Editing a nanobody against an Rrf2 family regulator

The target is an Rrf2 family transcriptional regulator from Candidatus Magasanikbacteria: MFLINKQVDYAVQFLLVLASLPKKESLSLRIFSQNRNISFLFLQKIARALKAAGFIDASKGVRGGYFLKVDSQEITLKTVVEALEGKYNALACMKDSYDCPVTQLCLSKNVLSQVQMDILHTMEKYTLSKMATYK

The starting binder is a nanobody: QVQLQESGGGLVQAGGSLRLSCAASGRTDSIYVMGWFRQAPGKEREFVAAILLSLDFTNYADSVKGRFTISRDNAKNTVYLQMNSLKPEDTAVYYCAARKSLLAYDGYDYWGQGTQVTVSS

Structure prediction before any mutation:
Amino acid sequence: MFLINKQVDYAVQFLLVLASLPKKESLSLRIFSQNRNISFLFLQKIARALKAAGFIDASKGVRGGYFLKVDSQEITLKTVVEALEGKYNALACMKDSYDCPVTQLCLSKNVLSQVQMDILHTMEKYTLSKMATYK
Amino acid sequence: QVQLQESGGGLVQAGGSLRLSCAASGRTDSIYVMGWFRQAPGKEREFVAAILLSLDFTNYADSVKGRFTISRDNAKNTVYLQMNSLKPEDTAVYYCAARKSLLAYDGYDYWGQGTQVTVSS
């Protein structure tokens, strides 16, 4: 299972570019698609998810495009992954809506809950600002 | 902690070309964006071009698009501004700047001393 995949990679790149733009500038998905050689249709899917999560919004007017809606420090690898893939759960029985028939006796759930928390904590440390320091 | 040194300015005739260089030294590993600004006499400092170092994504002011190109040399921590088809209106002091903050345009953290570019008719 690849929690961090091409969708996440492209989403981070798009957000980094939006954050680098001059104030109040927006970026066309077609321009970004051509510059990074990424499928336009794939980027539309990513942009829709990021907009639904409140990270970006569509620019009105003739040129269109997207701009960063929130402070870059409010965006983390965890929140990007959640916007694209939903909440991370190591096992199905860790989902909020799941009732495990053996919960009282499940030793593996306790260990994997701790692993899940450690993974989420690690991803939360990677703000967009921190991710930008990696070249 | 970061020092920026511009070079390459000078006097050139309209239609000519110049290449500005900006060498970064010190703790450069934290730099997110490098860019060029300019200030003509009696005018406010204005954005010219920037490069996002992690992705080599470039952005330009409308007034210089198609004439100016920003680039970099990773091996030397150096950023360049190739200026072609120069006009008298491009006459200004050109400043190299570096930014470690990702926040939307709240300013650049490091600035060079500036280099004069003069374009004669």

Numbering runs sequentially along each chain, with no antibody scheme. All structures and changes in binding here are computed, not measured.

The site centres on the target's helical residues L16, V17, A19 and S20 and the loop from L21 to K23. The binder's CDR2 reaches from there to the target's N35 and R36, while CDR1 and CDR3 meet a helical patch around A132. Each mutant is built on the best design so far, the template, and compared with it. Edited residues are always the binder's, and the partners they touch are the target's.

The first mutant is L53H, at a CDR2 leucine that grazes the target's K135. Its predicted hold on the target is looser than the template's. It has no reliable pose, and so light a contact does not explain the loss.

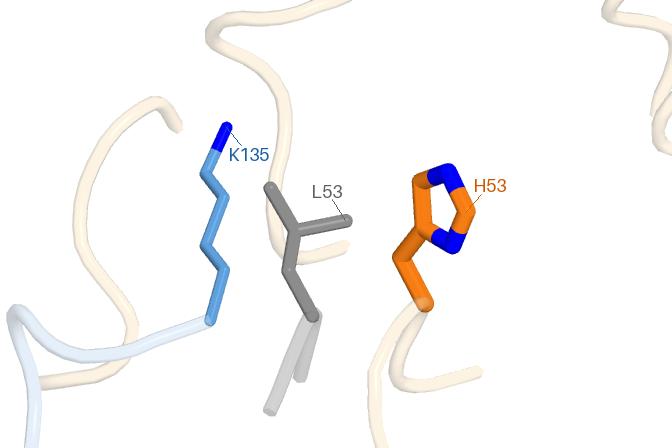
L53H near the target's K135, with the old side chain gray, the new one orange and target residues blue. Only one of the repeated predictions is pictured each time, with dashes for its possible hydrogen bonds; the text goes by what most predictions agree on, which may be fewer bonds.

Next comes L52F/S54R/R99Y. L52 rests on the target's L16, V17 and S20, S54 brushes L16, A132 and Y134, and R99 hydrogen-bonds to the A19 backbone. The mutant is predicted to bind less tightly. Its placement is uncertain, but two larger side chains may crowd CDR2.

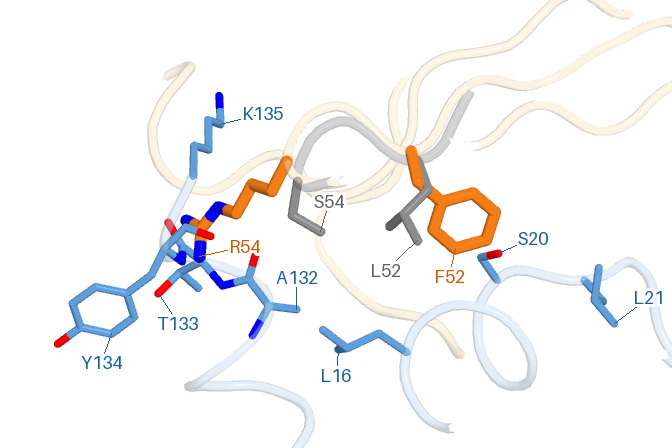
L52F/S54R overlaid on the template's pose, near the target's L16, S20 and A132.

In Y32F/L52K/L102I, CDR1's Y32 starts out hydrogen-bonded to the target's L16 backbone and touching S20 and A132. L52 covers L16, V17 and S20, and CDR3's L102 meets L128, S129 and A132. Modelled engagement is weaker. No dependable pose emerges, though a charged lysine probably suits the greasy L16 and V17 poorly.

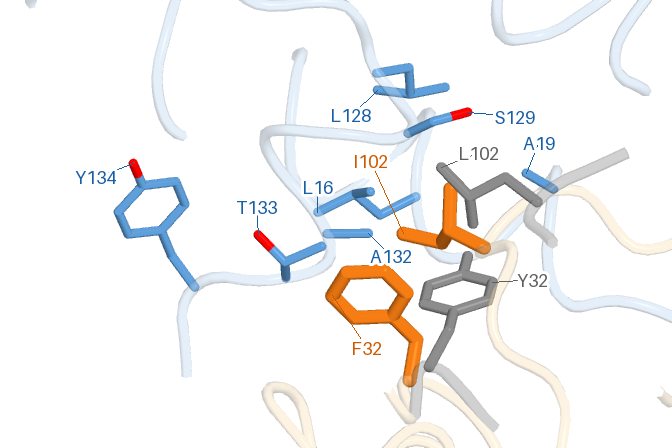
Y32F/L102I overlaid on the template's pose, near the target's L16, L128 and A132.

Y32W alone replaces that tyrosine and the hydroxyl that bonds to the target's L16. Predicted affinity increases, and this mutant becomes the template. W32 lies against A19, S20 and A132, while the binder's L102 leaves A132. Nonpolar coverage apparently matters more here than the hydrogen bond.

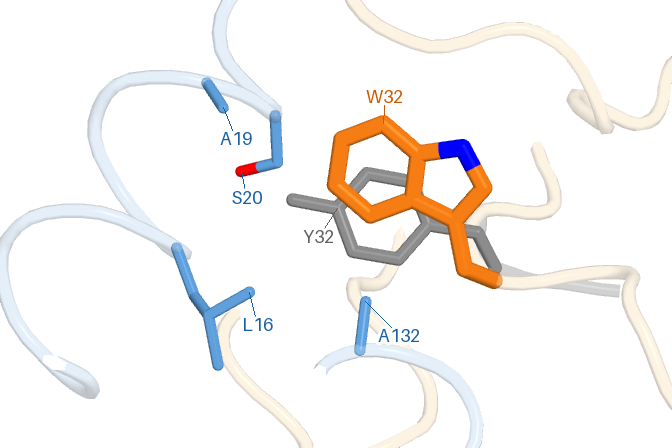
Y32W with the target's L16, A19, S20 and A132.

S54T/R99Y/Y105F alters the lightly engaged S54, an arginine now bonded to the target's S20 backbone, and a CDR3 tyrosine leaning on K23. The computed hold is far looser. The pose is unresolved, and any of the three edits could be responsible.

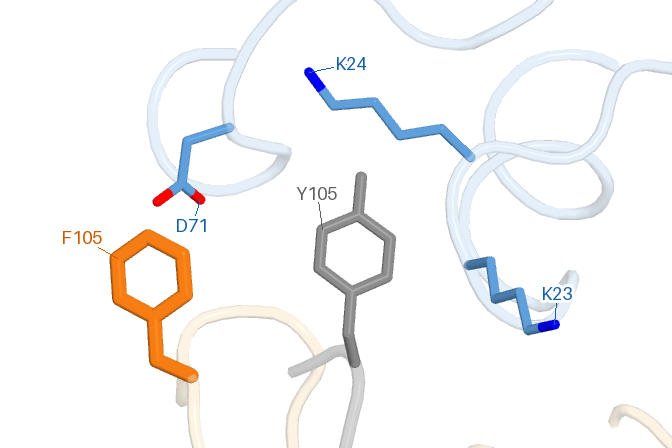
Y105F overlaid on the template's pose, near the target's K23, K24 and D71.

S54N/Y105G revisits the serine skimming the target's L16, A132, Y134 and K135, and the tyrosine at K23. It is expected to bind much less tightly. No trustworthy pose results; glycine removes the ring and may also loosen CDR3.

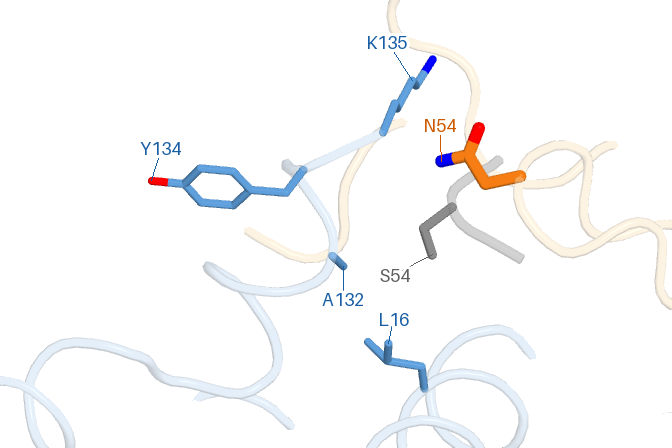
S54N with the target's L16, A132, Y134 and K135.

W32S/L53F changes the tryptophan over the target's A19, S20 and A132, and the leucine now resting on K135. Predicted engagement is far weaker. The mutant cannot be placed reliably, but serine plausibly leaves too much of that patch uncovered.

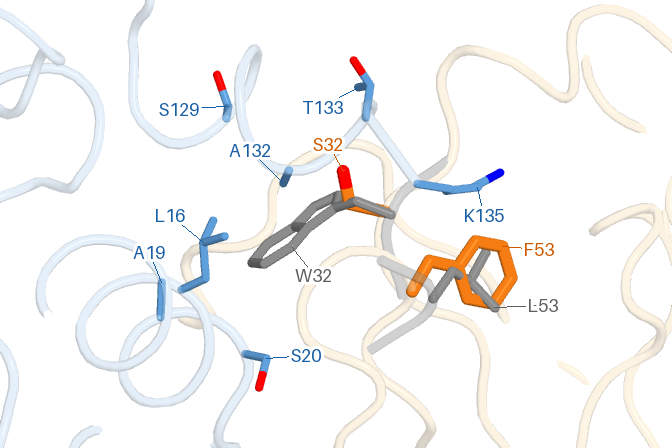
W32S/L53F overlaid on the template's pose, near the target's A19, A132 and K135.

S54N/Y105R again edits the serine near the target's A132 and the tyrosine against K23. Modelled affinity decreases sharply, with no settled pose. Arginine could repel K23, but both S54N mutants also lose Y105, so the causes cannot be separated.

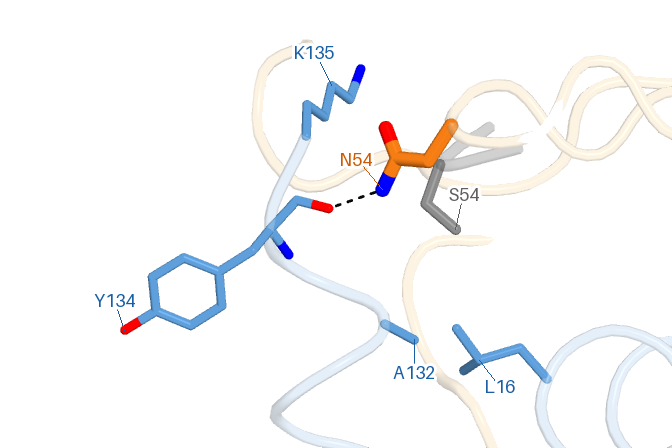
S54N near the target's L16, A132, Y134 and K135.

D106E lengthens an acidic CDR3 side chain that has no steady target contact. The predicted hold is much looser. The pose is uncertain, and the contacts offer no explanation.

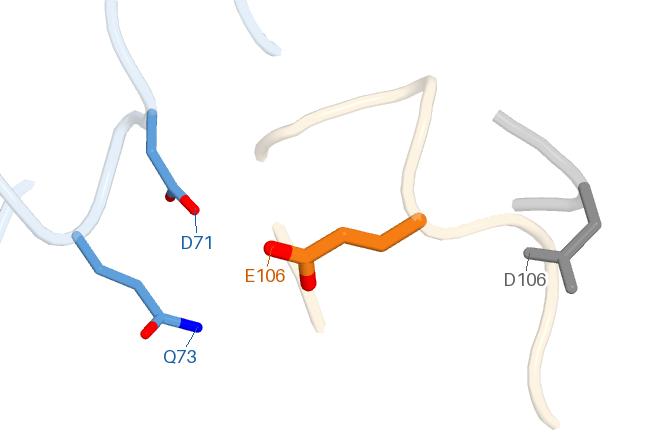
D106E overlaid on the template's pose, near the target's D71 and Q73.

L52E/F57G replaces two hydrophobic CDR2 residues: L52 on the target's L16, V17 and S20, and F57 on V17, L27 and N35. The mutant is computed to bind far less tightly. It lacks a credible pose, probably because a charge and a gap replace the cover over V17.

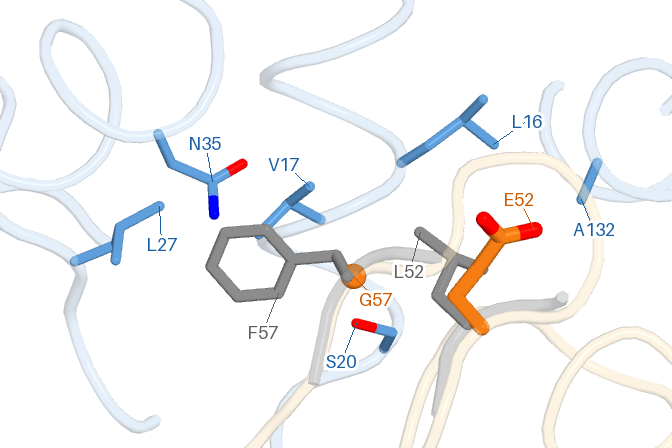
L52E/F57G overlaid on the template's pose, near the target's L16, V17, L27 and N35.

W32L/D106E pairs a change to the tryptophan on the target's A19, S20 and A132 with the edit at noncontacting D106. Predicted engagement is stronger, and both edits enter the template. L32 meets A132 and T133, while E106 still has no steady partner. The binder's L102 gains A19 and S20 and leaves S72, and its V33 leaves S20. Since D106E alone fares badly, leucine makes the difference in this background, perhaps by giving L102 room.

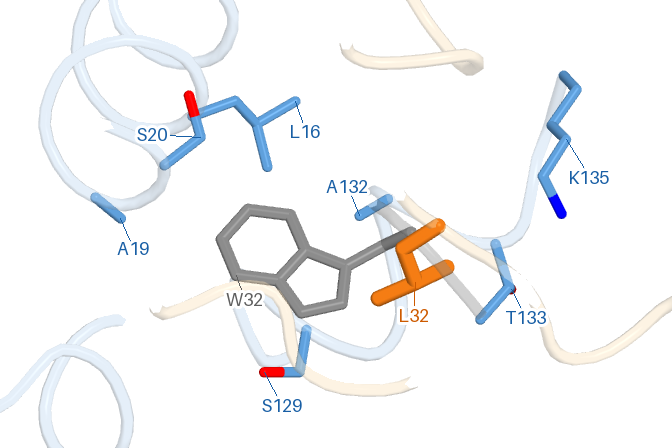
W32L with the target's A19, S20, A132 and T133.

L32V/L55I/L102Y edits three leucines. L32 touches the target's A132 and T133, L55 lies along Q13, L16 and R36 with a backbone bond to R36, and L102 spans A19, S20, L128 and S129. Expected affinity falls steeply. No clear pose remains, which suggests that shape matters in at least one of these places.

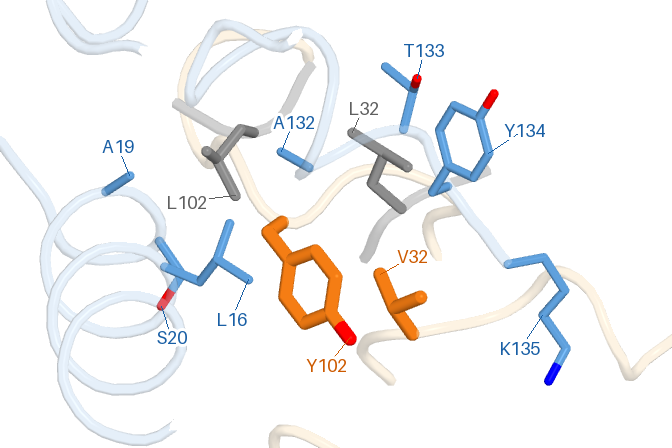
L32V/L102Y near the target's A19, S20, A132 and T133.

L55Y/N59S changes the leucine by the target's Q13, L16 and R36, and a CDR2 asparagine touching L21. The modelled hold is far looser. Placement is unreliable; tyrosine may be too bulky, or serine too short.

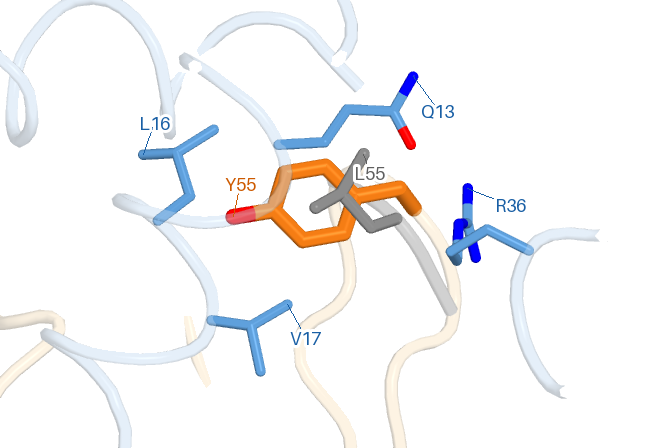
L55Y overlaid on the template's pose, near the target's Q13, L16, V17 and R36.

In T58P/A104S, CDR2's T58 has no steady partner, and CDR3's A104 skims the target from A19 to P22. The mutant is predicted to bind more tightly and becomes the template. P58 brushes N35, the binder's F57 gains R36, and the S104 backbone hydrogen-bonds to S72. Proline may steady CDR2 while CDR3 settles differently, but neither edit is tested alone.

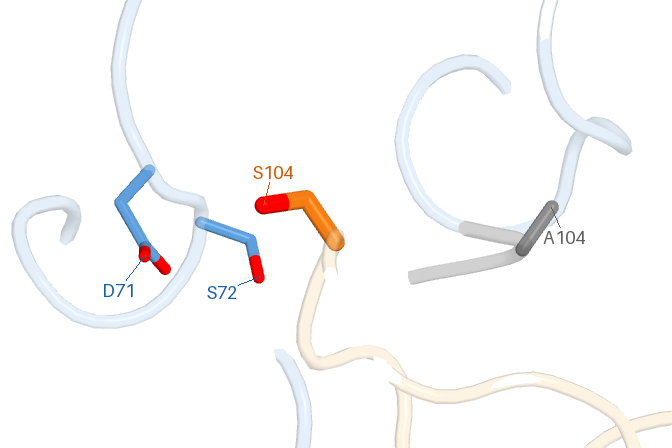
A104S near the target's D71 and S72, with the earlier binder overlaid on the new pose.

M34T/L103S/S104Y changes a noncontacting CDR1 methionine, a CDR3 leucine against the target's Q73, and the serine whose backbone bonds to S72. Computed engagement is stronger, and all three edits are kept. T34 makes no steady contact. S103 hydrogen-bonds to D71 and, through its backbone, to S72. Y104 lies along L21, P22 and K23, bonds to the backbone of L18, A19 and L21, and uses its own backbone to bond to D71. The binder's Y105 also gains D71. This polar network is a likely reason, although no single edit can be credited.

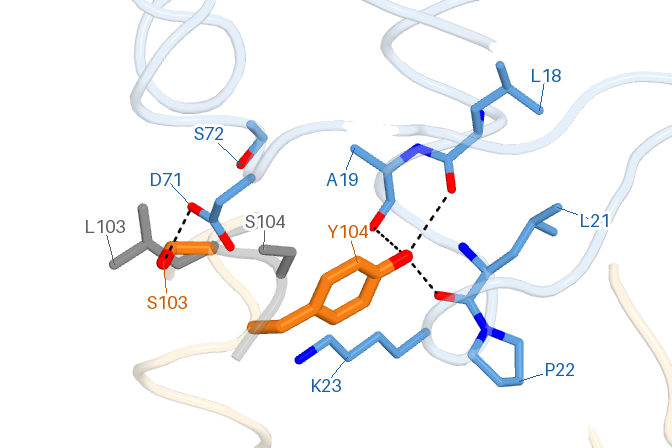
L103S/S104Y with the target's L18, A19, L21, P22, K23, D71 and S72.

N59S/S101Q edits the asparagine on the target's L21 and a CDR3 serine grazing S129. Predicted affinity decreases. S59 only brushes L21, and Q101 only brushes Q73 and S129. The binder's S103 loses its bond to D71, and its Y104 those to L18 and L21, so a disturbed CDR3 network may be the cost.

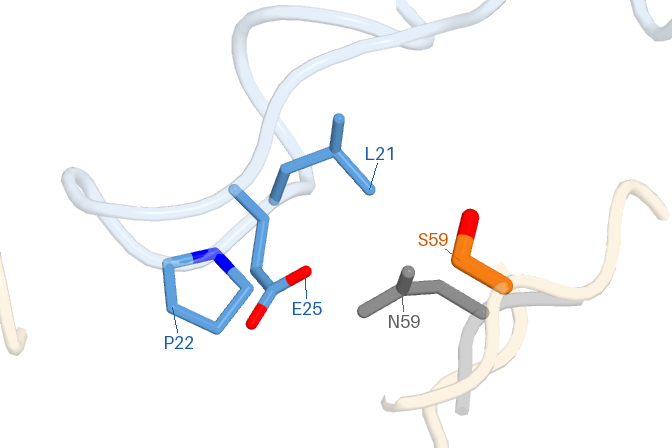
N59S with the target's L21, P22 and E25.

F57L/N59A/Y105I replaces a ring spanning the target's V17, L27, F32, N35 and R36, the asparagine at L21, and a tyrosine now on D71 and Q73. The predicted hold is far looser. L57 reaches only Q13, V17 and R36, A59 keeps L21, and I105 just skims its partners. The binder's L52 also leaves V17 and S20. Its F47 gains L21 and its S54 trades packing for a backbone bond at A132, but these apparently cannot offset the lost coverage.

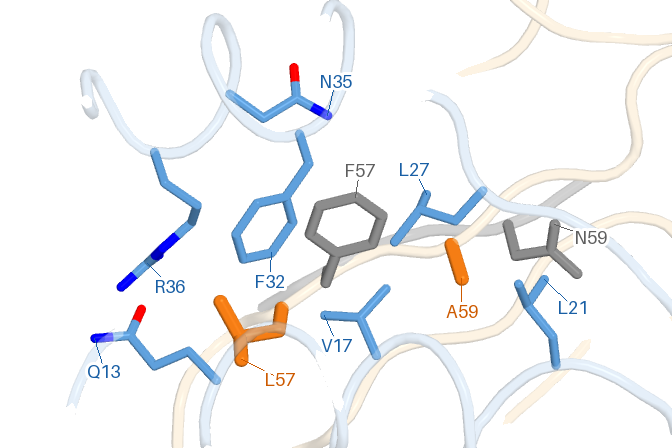
F57L/N59A with the target's V17, L21, L27, F32, N35 and R36.

F57S/Y105T swaps the same two rings, one by the target's V17 and F32 and one by D71 and Q73, for small polar groups. The mutant is expected to bind much less tightly. It has no dependable pose, consistent with a need for at least one of these broad side chains.

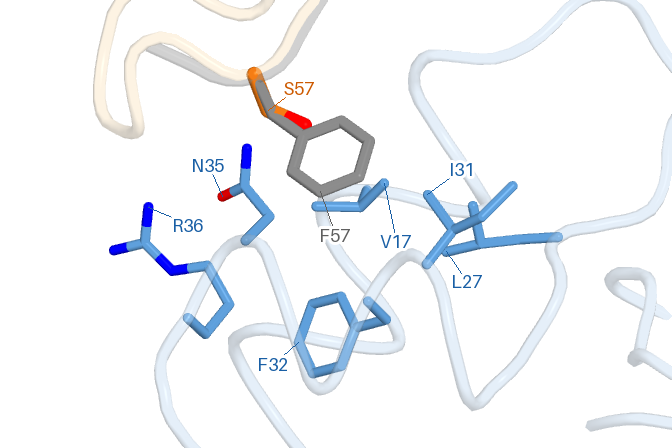
F57S overlaid on the template's pose, near the target's V17, L27, F32, N35 and R36.

The best design carries Y32L/M34T/T58P/L103S/A104Y/D106E relative to the start. It is predicted to bind far better than the starting nanobody, with a confidently modelled interface: QVQLQESGGGLVQAGGSLRLSCAASGRTDSILVTGWFRQAPGKEREFVAAILLSLDFPNYADSVKGRFTISRDNAKNTVYLQMNSLKPEDTAVYYCAARKSLSYYEGYDYWGQGTQVTVSS

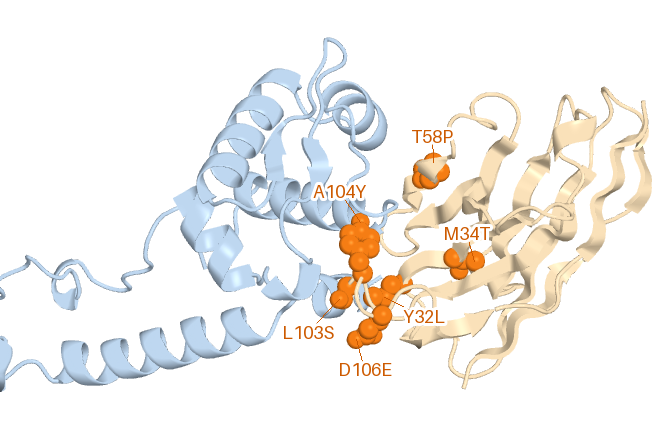
The final complex, with the target pale blue, the binder pale orange and side chains that differ from the start as orange spheres.

The predictions favor hydrophobic cover from CDR2: L52 over the target's L16 and V17, L55 beside Q13 and R36, and aromatic F57 across V17, L27 and F32. Near the target's A132, they favor leucine at binder position 32, alongside L102 reaching A19 and L128.

In CDR3 they favor hydrogen bonds: R99 to the target's A19 backbone, a small polar S103 at D71 and S72, and Y104 laying its ring along L21 to K23 while its hydroxyl meets exposed backbone. Y105 is best kept by the target's D71 and Q73, as are small S54 by A132 and N59 by L21.

The predictions argue against charge at binder position 52, extra bulk at 52 to 55, and small side chains at 32, 57 or 105, though most of this evidence comes from combined edits. Even a conservative edit with no steady contact, such as D106E, needs checking in each new template.